The starting design was a 69-residue minibinder set against a bacterial PIN domain-containing protein, meeting it with a loop and its second and third helices. No binding was measured: every structure and outcome here came from a predictive model.

Target sequence: MRQPQSSARSHAAIVVDTSVIINLNATAHATEIIRAYGVTLCASDVVRDELILDRINGRNDGELAQRLVQEGLLEFLAFDEEAEQLFESLVGGPAEMTLDDGEAATLAVAVSLNRTAVIDERKAIKISSERFPGLELMATADILRSDEVFAALGSEGIADALFRGLKGARMAVPERLHDWVVELLGERIVECRSLPAALRQVRK

Starting design: MTDQERRRAELLEILAEMRADGVPSDFWLVRMVARLIGSDNITDSDVAVIRKLFKRFKERRRRRRRRRR

A model of the two together, with the target as the first chain:
């Protein structure tokens, strides 16, 4: 049984970028996953506005994100002074060291609040690890793999959520979780063309 | 015209363009530009960052919108 008081520090609040929200929405289980995981998702207003502006074929992620807000599962945050200064430094540097707006905003907020950042993009993860070695990082797949989500959805529910995220949003999965994906999806992995070809051939 | 006045004028033009294009006043970029306009010390770096952000913002809006207004 999970209670809202005195939860694990790494699960108290997490800061997510645009792709994480899109990936969670693509699972078709976003509400259940976030409730089971037991934290409120936080995101920058930069991410909110990206979801409003972006055209995504067949999906309305901005509207879905607003439903999460209405349910108390997601909160959009304005920059405080520290986060704004960090954001400016992250977008204003040399091209090879800069991030897109949503990623920069996510890191800036996470560092300012001293909270875990959830980022799926490889360049953003690399830059974050170099610039902020003390910042905890997670991927969307880490949320899906958690004990709390497993307890709520079971292996078949997680497999369905993962499959939908991979096919619908081309969700990235870090290499450290590839064996888990193969085990969970079994034969279905051949349909997940966003995954490396070598991974899709290890089934059987 | 002082450097501060010149920098503020450029930011005012950007803000005016966003408002004329119907960008809501609560969008993050509108709020950030408005904050800088009110600052006592606008730097060339501030203006350069805003130009970069505004260019990316316009590009993103153009891809999203089938209809403006």

The site was largely helical and rich in acidic residues. From the binder's second helix, Trp28 lay against target Asp45, Val46, Asp49 and Phe87, Met32 also met Phe87, and Arg31 and Arg35 formed salt bridges. From the third helix, Val49 rested on target Glu88, Leu53 covered target Phe87 and Val91, and Arg56 paired with target Asp101.

## Candidate 1

Ser45Leu raised predicted affinity. In the binder's third helix, serine had made no steady target contact, whereas leucine just reached target Glu88. Elsewhere, binder Arg64 gained packing on target Ile56, while binder Arg60 lost its salt bridge to target Glu50. The longer nonpolar side chain may cover the edge of the site better, though so light a touch is only a partial explanation. Leu45 was carried forward.

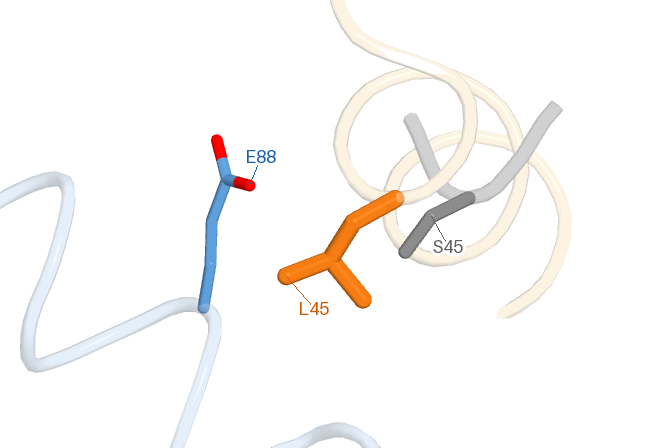
Ser45Leu beside target Glu88, with the old side chain gray, the new one orange and target residues blue. Only one of the repeated predictions is pictured each time, with dashes for its possible hydrogen bonds; the text follows the consensus of the predictions, so the two can differ.

## Candidate 2

With Phe27Tyr + Arg31Tyr + Arg64Val, predicted affinity fell sharply. The binder took a different pose in which none of the new residues held a steady contact. Gone were loop residue Phe27's packing on target Asp49, Arg31's salt bridge to target Asp45, and Arg64's contacts with target Leu53 and Ile56. Losing a positive charge beside an acid may have mattered, but the mutations were not separated.

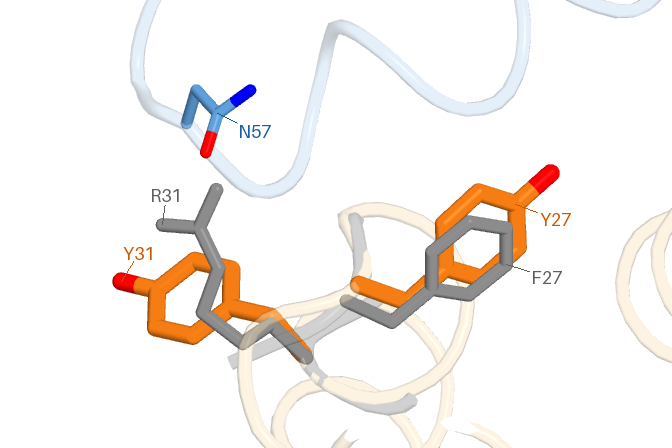
Arg31Tyr and Phe27Tyr with target Asn57, the old binder laid onto the new pose.

## Candidate 3

Leu45His lowered predicted affinity. Histidine lost leucine's light touch on target Glu88, and new packing by binder Phe27 and Arg60 did not compensate. A flat, polar ring seemingly suited this edge less well than leucine, which stayed.

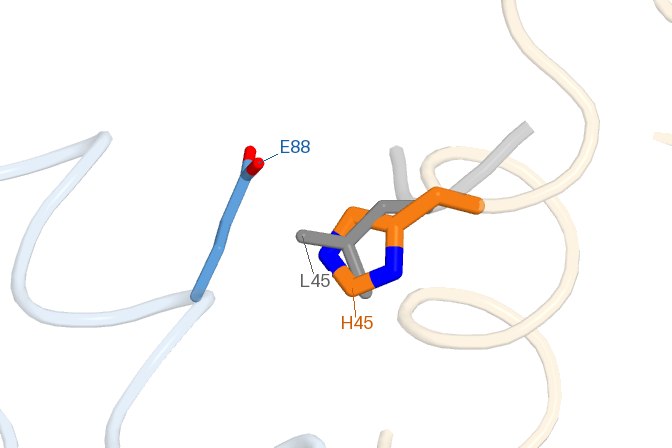
Leu45His beside target Glu88.

## Candidate 4

Asp46Glu + Leu53Tyr brought a large fall in predicted affinity, and the model could not place the binder reliably. Glutamate preserved an unfavorable negative charge near target Glu88. Tyrosine may have been too bulky for the space binder Leu53 had filled against target Phe87 and Val91, although either mutation could be responsible.

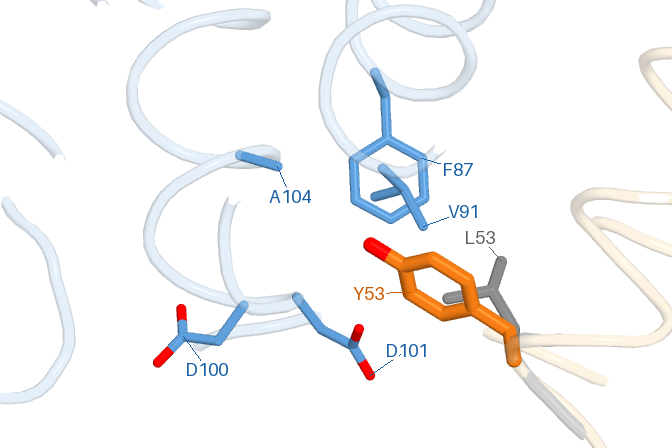
Leu53Tyr laid onto the earlier pose, among target Phe87, Val91, Asp100, Asp101 and Ala104.

## Candidate 5

Predicted affinity dropped steeply with Leu45Arg + Leu53Ala. No dependable pose remained. The pair removed both leucines, one near target Glu88 and one on target Phe87 and Val91. Arginine might seem a natural partner for glutamate, but nothing here showed such a pairing.

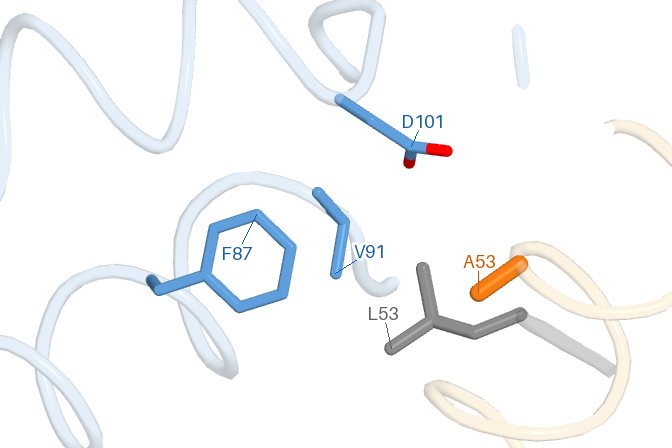
Leu53Ala near target Phe87, Val91 and Asp101.

## Candidate 6

Arg31Lys + Val49Tyr + Arg60Tyr sent predicted affinity far down, leaving the placement uncertain. In the best design so far, these positions had met target Asp45, Glu88 and Asp101, respectively. Lysine kept the charge at 31, but tyrosine removed it at 60 and may have crowded the interface at 49.

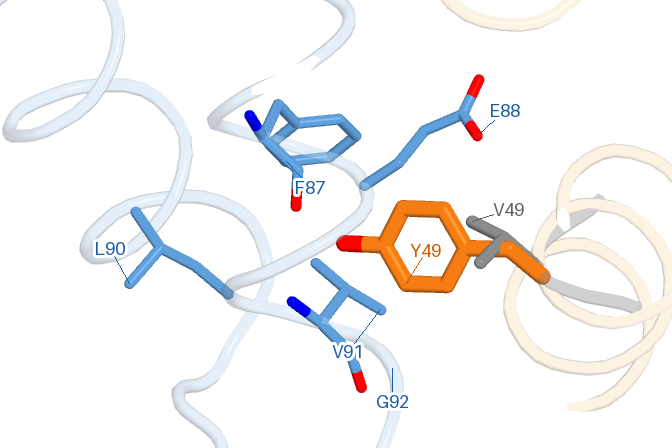
Val49Tyr laid onto the earlier pose, near target Phe87, Glu88, Leu90, Val91 and Gly92.

## Candidate 7

Lys52Pro left predicted affinity about unchanged. Lysine, in the third helix, had packed on target Val91 and hydrogen-bonded to its backbone; proline did neither. New packing, including binder Trp28 on target Phe79, may have offset the losses. Proline usually strains a helix, so its tolerance was surprising, but it was not kept.

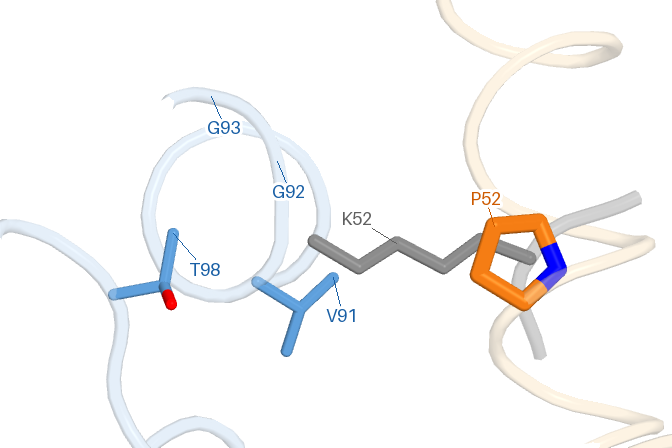
Lys52Pro near target Val91, Gly92, Gly93 and Thr98.

## Candidate 8

Arg31Gln + Leu53Asn + Arg60Lys cut predicted affinity heavily. The binder shifted to another pose, where Gln31 had no steady partner in place of target Asp45. Binder Asn53 left target Phe87 and Val91 to hydrogen-bond with target Asp49, and Lys60 lay on target Glu88, without the former bridge to Asp101. The new contacts apparently could not replace the old arrangement.

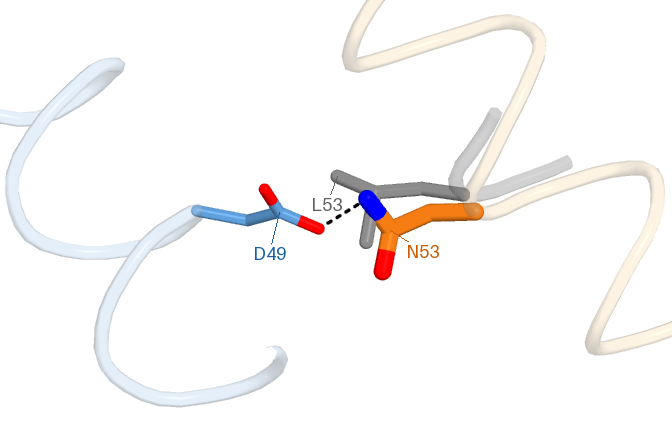
Leu53Asn with target Asp49, the old binder laid onto the new pose.

## Candidate 9

Lys52Asn alone caused a steep fall in predicted affinity. The model no longer settled on a pose. Losing lysine's contacts with target Val91 does not explain this, since proline lost them harmlessly. A short polar amide may suit that nonpolar neighbor poorly.

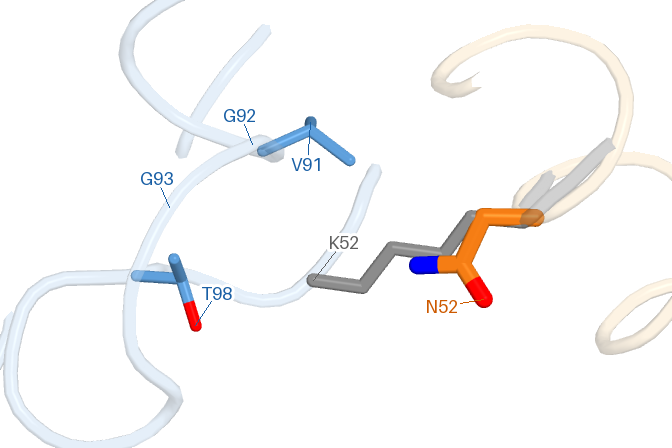
Lys52Asn laid onto the earlier pose, near target Val91, Gly92, Gly93 and Thr98.

## Candidate 10

For Trp28Met + Arg56Asn + Arg64Met, predicted affinity fell a long way. Met28 kept the backbone hydrogen bond to target Asp49 and packed on target Val46 and Phe79, but lost the broad ring's packing on target Asp45, Asp49, Phe87 and Asp101. Asn56 reduced the salt bridge with target Asp101 to a hydrogen bond, while Met64 lay along target Leu53, Asp54 and Asn57. Thinner central packing and lost charge pairing are both plausible causes.

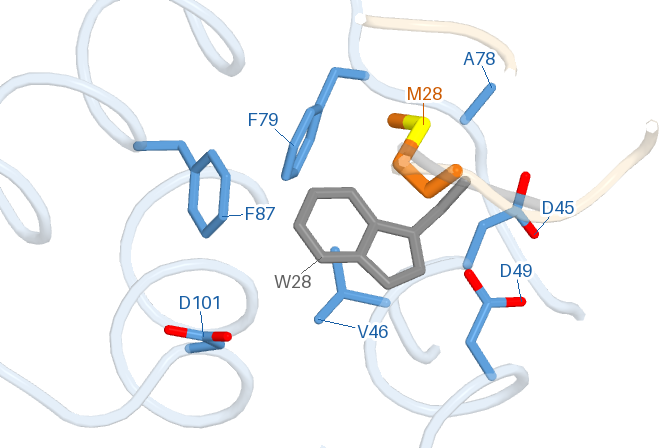
Trp28Met among target Asp45, Val46, Asp49, Phe79, Phe87 and Asp101.

## Candidate 11

Predicted affinity rose with Lys52Ile + Arg60Lys. Isoleucine gave up the hydrogen bond to target Val91's backbone but still packed on that residue, and Lys60 preserved the salt bridge to target Asp101. A branched hydrocarbon plausibly matches valine better than lysine does, though neither mutation was tested alone. Both were carried forward.

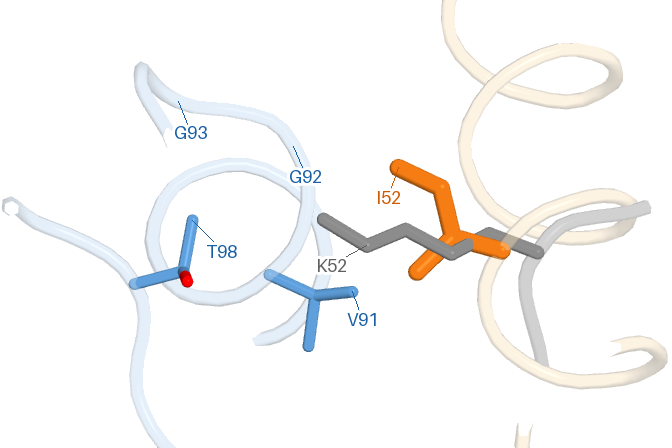
Lys52Ile near target Val91, Gly92, Gly93 and Thr98.

## Candidate 12

Phe27His + Arg61Met + Arg64Tyr made little difference to predicted affinity. His27 packed on target Asp49 as phenylalanine had, and Met61 grazed target Leu53, where arginine had lacked a steady contact. Tyr64 traded a salt bridge with target Asp54 for packing on target Leu53, while binder Lys60 gained a bridge to target Glu50. These exchanges seemed to balance, and the set was not adopted.

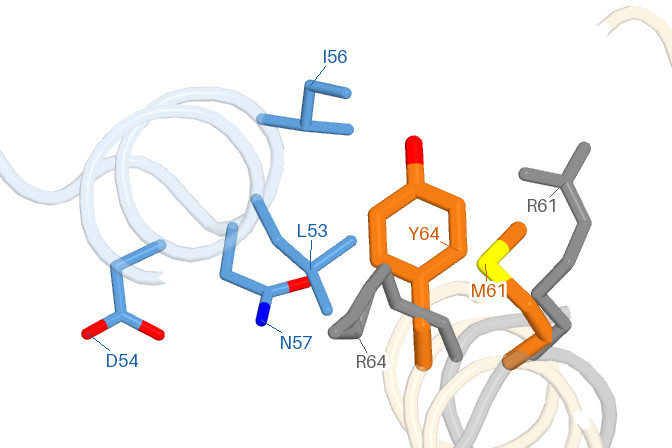
Arg64Tyr and Arg61Met near target Leu53, Asp54, Ile56 and Asn57.

## Candidate 13

After Leu45Ala, predicted affinity was far lower. Alanine fell short of target Glu88, and binder Val49 lost its packing on target Val91, although binder Phe27 and Lys60 gained contacts. The fall was larger than leucine's faint contact would suggest; its bulk may help seat the third helix.

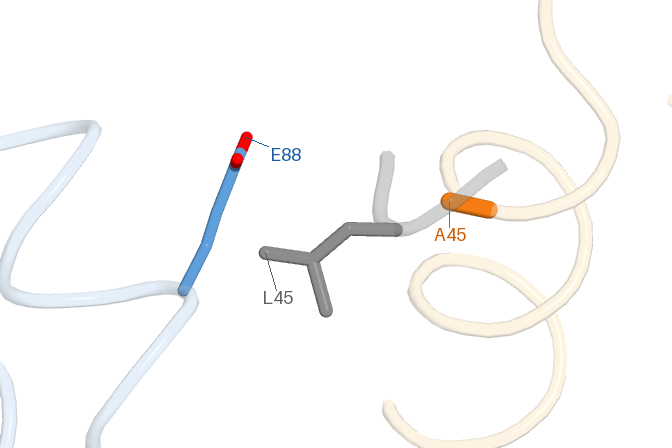
Leu45Ala beside target Glu88.

## Candidate 14

Met32Ala + Arg35Lys + Arg56Pro produced a large drop in predicted affinity, with no trustworthy pose. Met32 had spanned target Glu84, Phe87 and Glu88, Arg35 had paired with target Glu84, and Arg56 had held target Asp101 and the backbone of Leu99. Lysine retained its position's charge, but alanine offers little packing and proline cannot supply arginine's polar contacts.

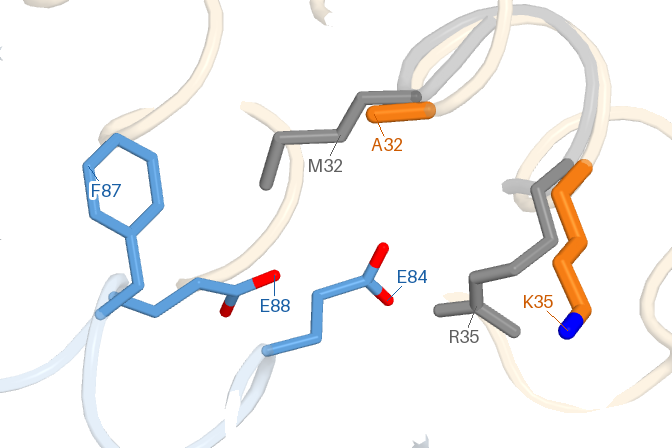
Met32Ala and Arg35Lys laid onto the earlier pose, near target Glu84, Phe87 and Glu88.

## Candidate 15

Phe27His + Leu53Ser + Arg64Tyr increased predicted affinity. His27 stayed on target Asp49, and Tyr64 moved from target Asp54 to Asn57. Ser53 exchanged packing on target Phe87 and Val91 for a hydrogen bond to target Asp101, which binder Lys60 released. Binder Val49 now reached target Phe87, and Leu45 packed on target Glu88 and Gly92.

Serine's small hydroxyl-bearing side chain may have satisfied the acid while letting its neighbors settle closer. Candidate 12 points toward serine too, but it also carried Arg61Met, so the comparison is imperfect. All three mutations were carried forward.

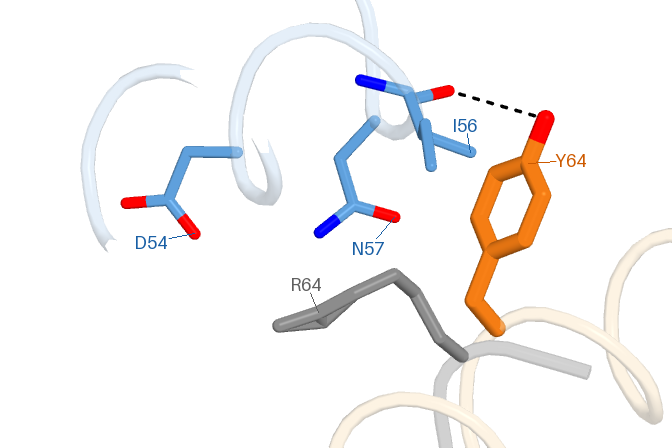
Arg64Tyr near target Asp54, Ile56 and Asn57.

## Candidate 16

With Arg31His + Met32Arg + Ser53Val, predicted affinity plunged and the pose became uncertain. Histidine, usually neutral, is a poor substitute in the salt bridge to target Asp45. Arginine put a charge where methionine had covered target Phe87, and valine lacks the hydroxyl that bonded to target Asp101. Any of these could have contributed.

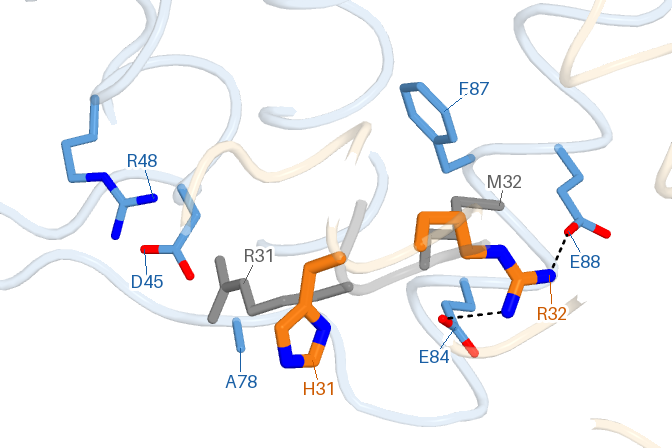
Met32Arg and Arg31His near target Asp45, Arg48, Glu84, Phe87 and Glu88.

## What the predictions favor

Candidate 15 was the best overall, with a confidently modelled interface and predicted affinity far above the start. It carried Phe27His + Ser45Leu + Lys52Ile + Leu53Ser + Arg60Lys + Arg64Tyr.

Final design: MTDQERRRAELLEILAEMRADGVPSDHWLVRMVARLIGSDNITDLDVAVIRISFKRFKEKRRRYRRRRR

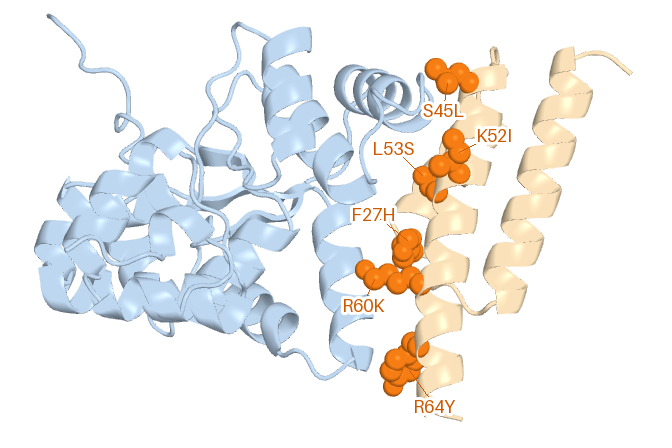
The final complex, with the target pale blue, the binder pale orange and side chains differing from the start as orange spheres.

The predictions favor nonpolar packing around target Phe87 and Val91: a broad aromatic at binder position 28, methionine at 32, compact valine at 49 and isoleucine at 52. Leucine at binder position 45 has the most direct support, having outperformed serine, histidine and alanine in single mutations.

Around that patch, they favor binder arginines at 31, 35 and 56, facing target Asp45, Glu84 and Asp101, and a small hydrogen-bond donor, serine, at 53. Binder positions 27 and 64 appear more tolerant.

The clearest things to avoid are alanine or histidine at binder position 45 and asparagine at 52. Replacing binder Trp28, Arg31, Met32 or Arg56, or putting tyrosine at 49 or 53, also accompanied large predicted losses, though always alongside other mutations.